# Tuning a minibinder against a PTS EIIA domain

The starting design is a 63-residue minibinder that lays two helices across helices and loops of its target, a PTS EIIA type-2 domain-containing protein from a Chthoniobacterales bacterium. All structures and binding changes here are computational predictions, not observations.

Target: MSALLSEILDPKLVILELREETAAEAILEIVERLRDHGLVQDYYRLADAVMEREGRTSTNTGEGVAFPHARTDLVDRIILGIGRSTAGIRFGHSKDLVHLIFLVGVPQRRVTDYLVCVGALARVVKEKTRRDALMAATTAEEFVEQLREGAHLVE

Starting binder: VSWRDLSAKERREAAFDALYDVHDLYLEAVRNGGNEEDAANFFKAFLEIYELALEEIDEEEAQ

Backbone model:
Amino acid sequence: MSALLSEILDPKLVILELREETAAEAILEIVERLRDHGLVQDYYRLADAVMEREGRTSTNTGEGVAFPHARTDLVDRIILGIGRSTAGIRFGHSKDLVHLIFLVGVPQRRVTDYLVCVGALARVVKEKTRRDALMAATTAEEFVEQLREGAHLVE
Amino acid sequence: VSWRDLSAKERREAAFDALYDVHDLYLEAVRNGGNEEDAANFFKAFLEIYELALEEIDEEEAQ
């Protein structure tokens, strides 16, 4: 069930404190991290695709979490980059700030991979205790371990 | 075993579980007084993806 999330989670792809303060700049910061680790070649086209999708209908879930994403063949497999913001970032028109950003790139023909990935993340972050633990994590390794533990609760 | 090795039935169950978890996230936003429009829009978009996923699974099973 959550095995996909375990396969794509990587502490190197977690930014524990985003430098940027706007949604567009935060998306780019995360996509650059993905580029730096070899997960996407054409990173600015991926960032543009994610920003364009976010601009149509915000992925702000209202609980401090957002899922900016693109279904695109700029990637050949599902990829996940993560950013955390203590201060919070505005996504869309909501005044509810986003503190946890899960950026997903997925090939257009891999819709079920996207669904399972976001579903597993939602299972973790729907619980305030888990969101608090993610915000309290002091290392990327601890952050990822909290996600893995939360995704395995039903196994 | 990779999630991709699951049967069509198992993949449909995984898809529904994902929808259920995202629906719970939406319900929490509503209960806590968050921006209901944004939360509803995210869930509606996710529901459309769920329907695409079921079509994808059906197409793969038919081959």
């Amino acid at each position: 069930m959550s095995a996909l999330l375990s396969e794509i989670l990587d502490p190197k792809l977690v930014i524990l404190e985003l430098r940027e303060e706007t949604a567009a700049e935060a998306i780019l910061e995360i996509v650059e991290r993905l580029r730096d680790h070899g997960l996407v070649q054409d990173y600015y086209r991926l960032a543009d695709a994610v920003m364009e999708r976010e601009g149509r209908t915000s992925t702000n879930t209202g609980e401090g979490v957002a899922f900016p994403h693109a279904r695109t063949d700029l990637v050949d497999r599902i990829i996940l980059g993560i950013g955390r913001s203590t201060a919070g970032i505005r996504f869309g028109h909501s005044k509810d700030l986003v503190h946890l950003i899960f950026l997903v790139g997925v090939p257009q023909r891999r819709v079920t991979d996207y669904l399972v990935c976001v579903g597993a993340l939602a299972r973790v972050v729907k619980e305030k205790t888990r969101r608090d633990a993610l915000m309290a994590a002091t290392t990327a390794e601890e952050f990822v371990e909290q996600l893995r533990e939360g995704a395995h609760l039903v196994e | 075993v990779s999630w991709r090795d699951l049967s069509a039935k198992e993949r449909r169950e995984a898809a529904f579980d994902a929808l259920y978890d995202v629906h719970d996230l939406y319900l929490e936003a509503v209960r806590n007084g968050g921006n209901e429009e944004d939360a509803a829009n995210f869930f509606k978009a996710f529901l459309e993806i769920y329907e695409l996923a079921l079509e994808e699974i059906d197409e793969e099973e038919a081959q």

Each step mutates the incumbent, the best binder so far.

## Step 1: D21H and E56M

Problem: Binder D21 forms salt bridges with target R123 and K126, while binder E56 hydrogen-bonds to target V111 and T112. Would you expect D21H with E56M to help engagement?

Solution: No, they are predicted to hinder it greatly. The variant cannot be placed reliably, perhaps because both acidic anchors are gone.

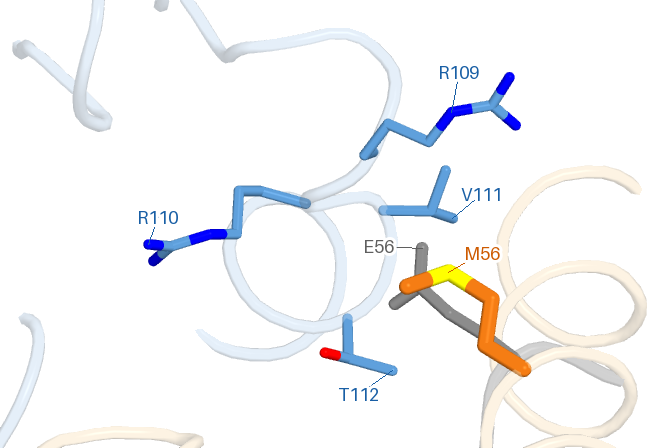
E56M overlaid on the incumbent's pose, with the old side chain gray, the new one orange and target R109 through T112 blue. Throughout, dashed lines are the polar contacts of just the one model drawn; the discussion ignores those that don't recur across predictions.

## Step 2: R11Y and E56A

Problem: Binder R11 has no lasting contact, and E56 grips the target backbone. Do R11Y and E56A give better affinity than the incumbent has?

Solution: No, predicted affinity is far poorer, and no dependable pose emerges. Alanine cannot make glutamate's hydrogen bonds, which may contribute.

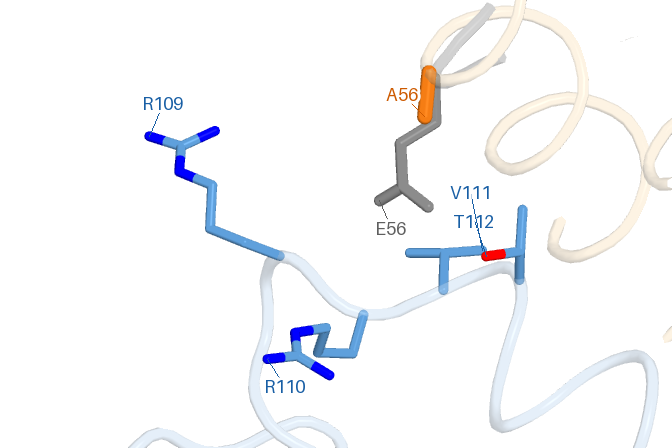
E56A overlaid beside target V111 and T112.

## Step 3: A15F and L25F

Problem: Binder A15 grazes target L115, and binder L25 nestles among target T61, E63, A122, V125 and K126. Claim: the A15F/L25F variant and the incumbent bind about equally. True or false?

Solution: False; modelled binding is far worse. F15 meets target T112, L115 and V116, and F25 adds target V65, but nearby binder residues lose contacts, suggesting crowding.

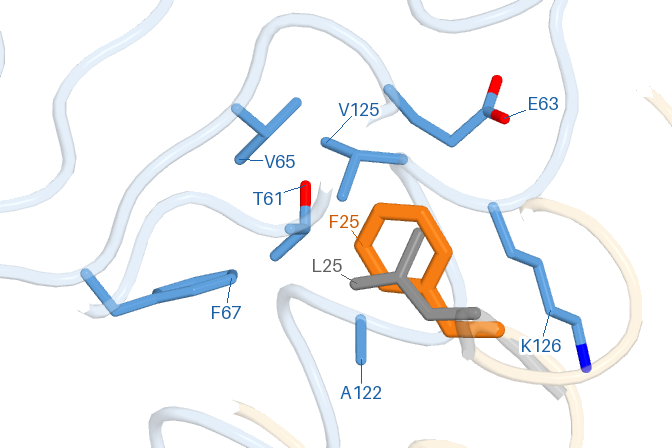
L25F among target T61, V65, A122 and K126.

## Step 4: A18G and E28D

Problem: Binder A18 and E28 rest against target L115 and E63, respectively. Do A18G and E28D leave affinity intact?

Solution: No, predicted affinity drops. G18 only brushes the target, while D28 touches target K126 but sits near the negative E63. Charge repulsion or a floppier helix could be responsible.

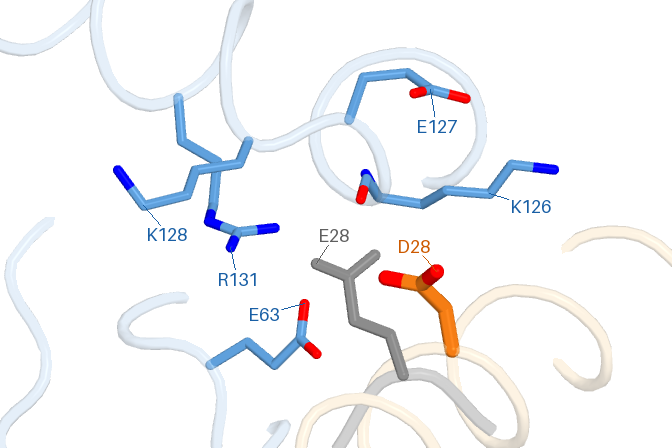
E28D near target E63 and K126.

## Step 5: A29Y and F42Q

Problem: Binder A29 touches target G62 and E63, and binder F42 meets target T59, T61 and F67. In what direction, if any, would A29Y with F42Q move binding?

Solution: Predicted binding stays about level. Y29 keeps both partners, while Q42 trades packing for a hydrogen bond to target N60's backbone, possibly compensating.

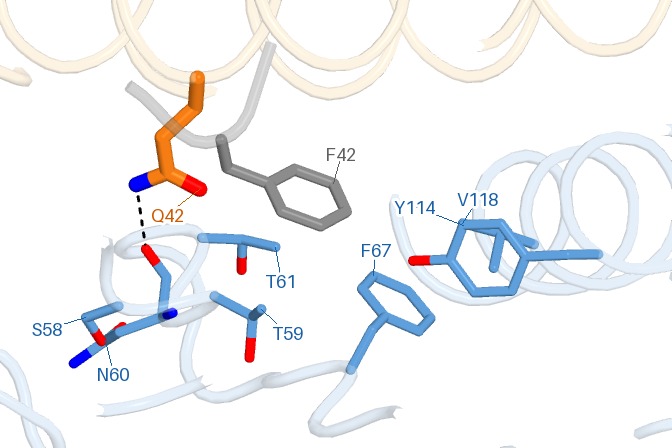
F42Q near target N60, T61 and F67.

## Step 6: D38Y and E56D

Problem: Binder D38 skims the target loops around N60 and S94, while binder E56 holds target V111 and T112. Should D38Y with E56D help engagement?

Solution: No, they are expected to hinder it. Y38 hydrogen-bonds to the backbone of target H93 and S94, but D56 loses glutamate's bonds, probably for lack of reach.

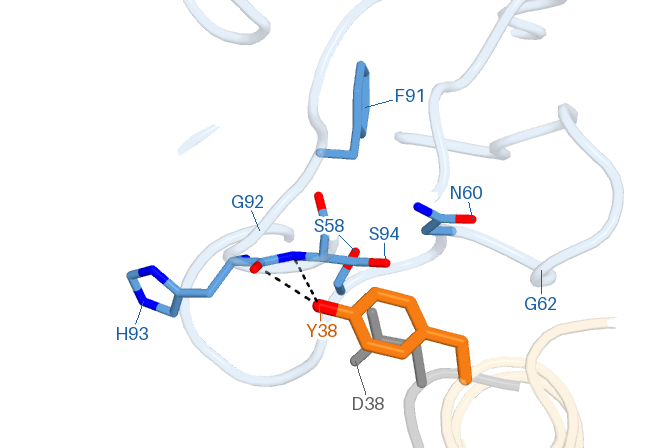
D38Y beside target N60, H93 and S94.

## Step 7: D17S

Problem: Binder D17 only grazes target R123. Does D17S improve on the incumbent's affinity?

Solution: No, predicted affinity is about equal, and the incumbent stays. Serine makes the same glancing contact, suggesting that this charge matters little.

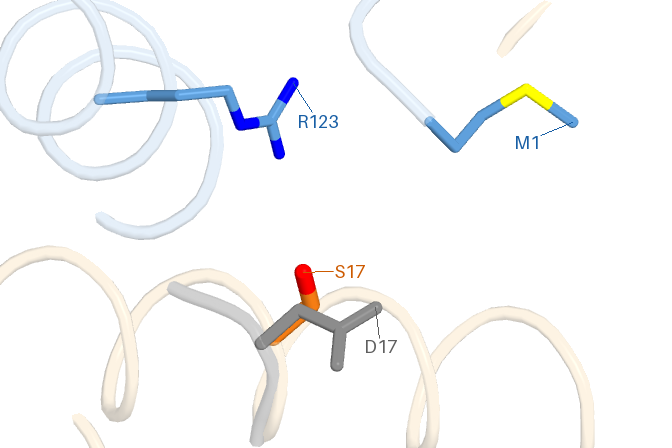
D17S near target M1 and R123.

## Step 8: R11L and I57Q

Problem: Binder R11 lacks a steady partner, and I57 brushes target T112. Claim: R11L with I57Q binds about as well as the incumbent. True or false?

Solution: False; computed binding is far worse, with no trustworthy pose. The sparse original contacts do not explain this.

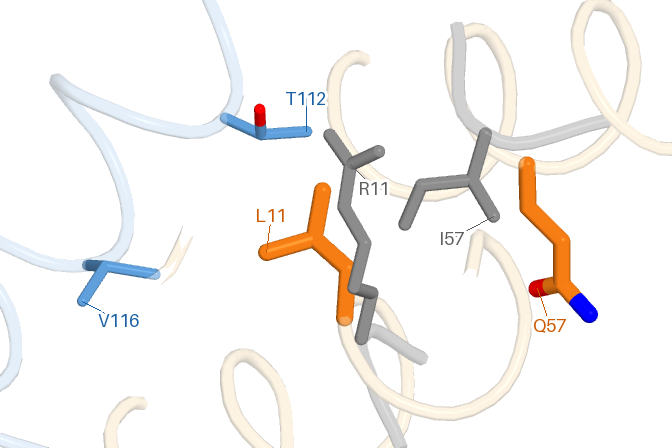
I57Q and R11L overlaid, with target T112 and V116.

## Step 9: E28D and A39R

Problem: Binder E28 lies against target E63, and binder A39 skims target N60 and T61. Does affinity survive E28D with A39R?

Solution: No, predicted affinity falls sharply. R39 meets target T61 and G62 and forms a salt bridge with D96, while binder D28 hardly reaches the target. The shortened acid or arginine's bulk may outweigh the bridge.

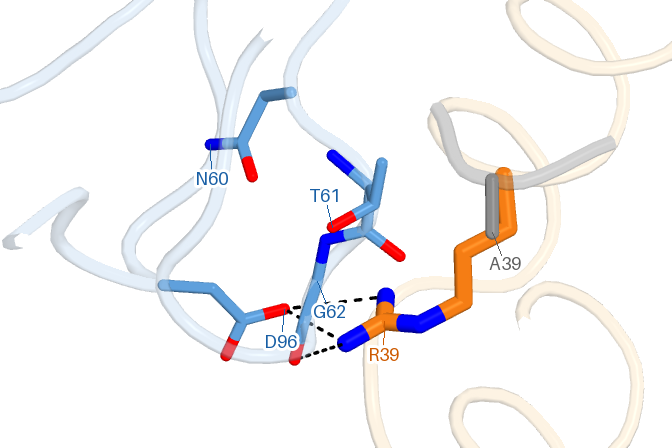
A39R beside target T61, G62 and D96.

## Step 10: A29I

Problem: Binder A29 touches target G62 and hydrogen-bonds through its backbone to target E63. Which way, if any, would A29I move binding?

Solution: Upward, in the prediction, making this the incumbent. I29 settles against target T61 and E63. Its branched side chain may fit this loop better, despite the lost hydrogen bond.

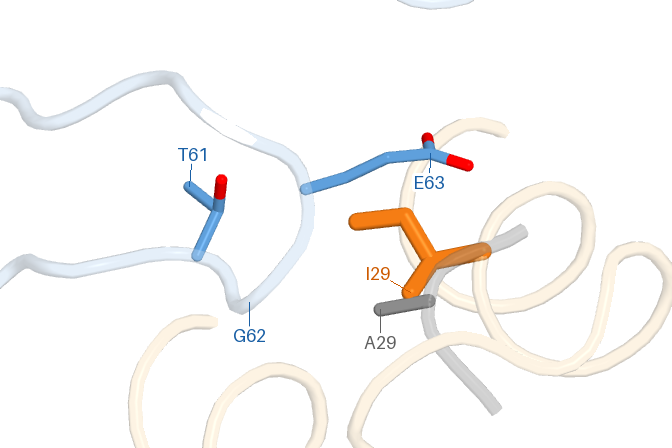
A29I beside target T61, G62 and E63.

## Step 11: A45K and E59W

Problem: Binder A45 grazes target R53, and binder E59 forms a salt bridge with target R109. Would you expect A45K with E59W to help?

Solution: No, modelled binding suffers greatly. The pose shifts, and neither new residue finds a steady partner. Likely causes are the lost bridge or repulsion between lysine and target R53.

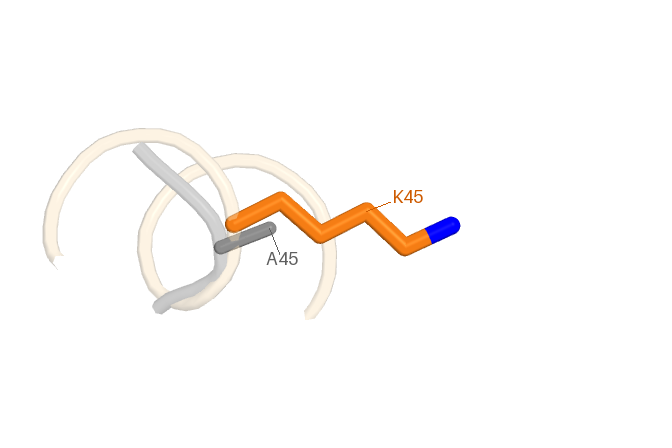
A45K with the old binder overlaid and no target residue near enough to draw.

## Step 12: S2A and A15L

Problem: Binder S2 and A15 lightly touch target E7 and L115, respectively. Do S2A and A15L give better affinity?

Solution: No, predicted affinity is much poorer. L15 reaches target T112 and L115, but binder A18, F46 and Y50 lose contacts. Like phenylalanine, leucine may wedge the surfaces apart.

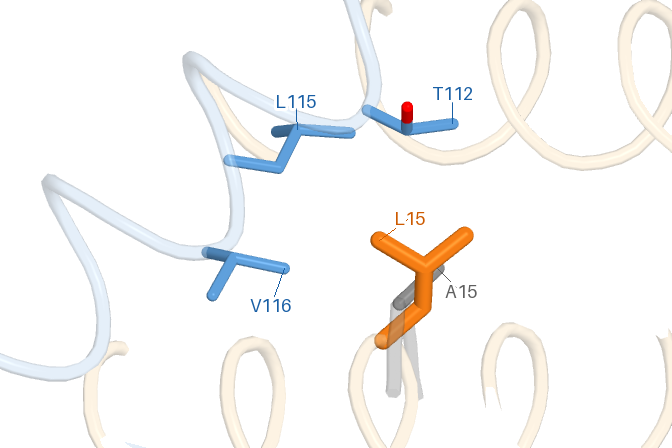
A15L beside target T112, L115 and V116.

## Step 13: R11N and A53I

Problem: Binder R11 now brushes target T112, and binder A53 sits against target T112 and L115. Claim: R11N with A53I roughly matches the incumbent. True or false?

Solution: False; it is predicted to bind far worse. N11 still brushes the target and I53 meets target V111 and L115, but binder F46 and Y50 lose contacts, suggesting too much bulk.

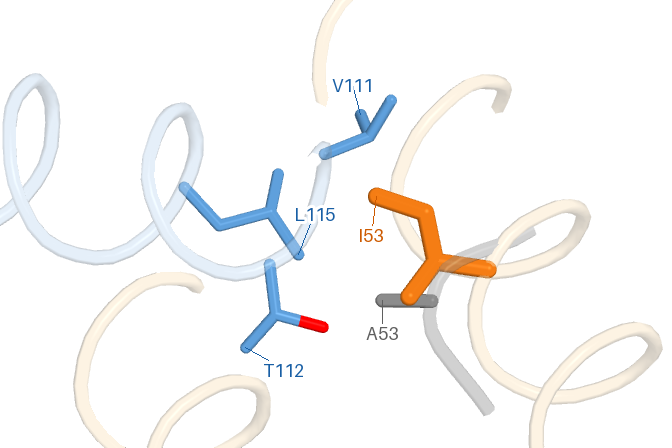
A53I beside target V111, T112 and L115.

## Step 14: A45Q and I49V

Problem: Binder A45 scarcely reaches target R53, while binder I49 leans on target Y114 and L115. Do A45Q and I49V leave affinity unchanged?

Solution: No, predicted affinity increases, and both mutations join the incumbent. Q45 hydrogen-bonds to target R53 and the S58 backbone, while binder V49 keeps both partners. The added bonds plausibly help, though neither mutation is tested alone.

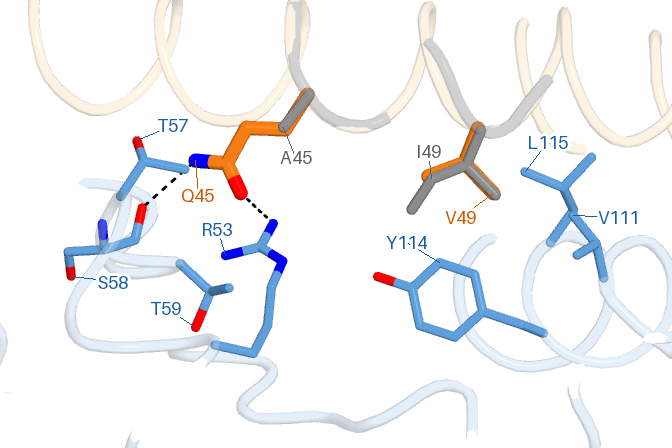
I49V and A45Q with target R53, S58, Y114 and L115.

## Step 15: V49I and E56P

Problem: Binder V49 touches target Y114 and L115, and binder E56 hydrogen-bonds to target V111's backbone. In what direction, if any, would V49I with E56P move binding?

Solution: Steeply downward, as modelled. I49 keeps the same partners, but P56 has no lasting contact. Proline removes the anchor and may also distort the helix.

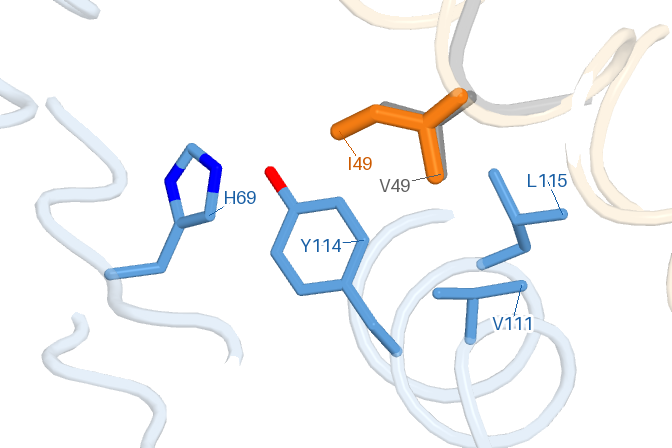
V49I beside target Y114 and L115.

## Step 16: D38L and F46Q

Problem: Binder D38 touches target G62 and hydrogen-bonds to S94, near the target's acidic D96. Binder F46 contacts target Y114, L115 and V118. Would you expect D38L with F46Q to help engagement?

Solution: Yes, they are predicted to help, and both are kept. L38 rests against target G62, S94 and D96, while binder Q46 makes only glancing contacts. Relief of charge repulsion may outweigh the lost aromatic packing, but the effects are not separated.

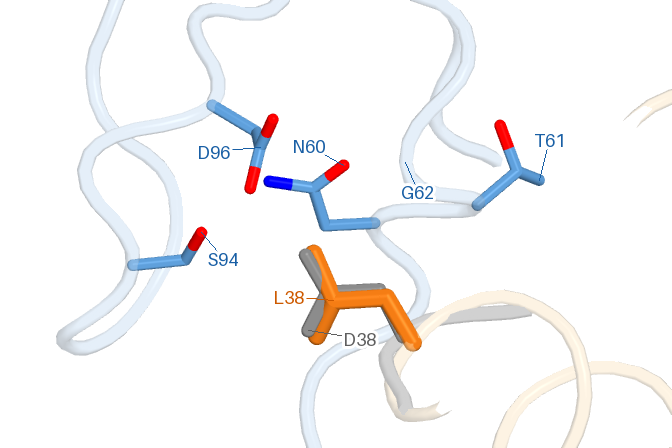
D38L beside target G62, S94 and D96.

## Step 17: A39N and Y50V

Problem: Binder A39 shares a backbone hydrogen bond with target T61, and binder Y50 lies against target L115. Do A39N and Y50V improve on the incumbent's affinity?

Solution: No, computed affinity is far poorer, and the pose is uncertain. Crowding at binder position 39 or lost packing at 50 could contribute.

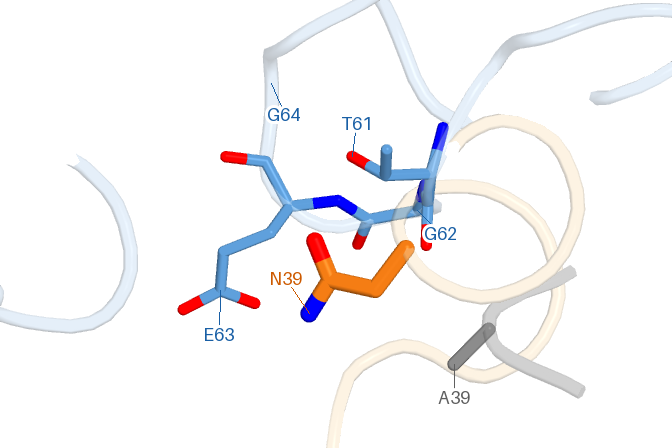
A39N overlaid beside target T61 and G62.

## What the predictions favor

The best design carries A29I, D38L, A45Q, F46Q and I49V, and is predicted to bind far better than the start.

Final binder: VSWRDLSAKERREAAFDALYDVHDLYLEIVRNGGNEELAANFFKQQLEVYELALEEIDEEEAQ

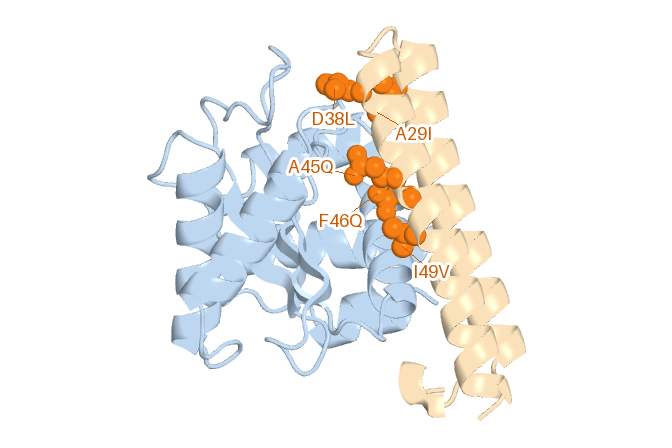
The final complex, with the target pale blue, the binder pale orange and mutated side chains as orange spheres.

The predictions favor glutamate at binder position 56, long enough to hydrogen-bond to the target backbone around V111. Binder acids D21, D24 and E59 pair with target R123, K126 and R109, respectively, while binder W3, L25, F42, V49 and Y50 supply packing. Isoleucine suits position 29. With their partner mutations, an uncharged leucine is favored at 38 and a hydrogen-bonding glutamine at 45, and position 46 need not be aromatic.

The predictions discourage replacing binder E56, enlarging A15, A39 or A53, or shortening E28. Every variant replacing R11 also fares badly, for unclear reasons. These cautions all come from paired mutations, so individual blame remains an inference.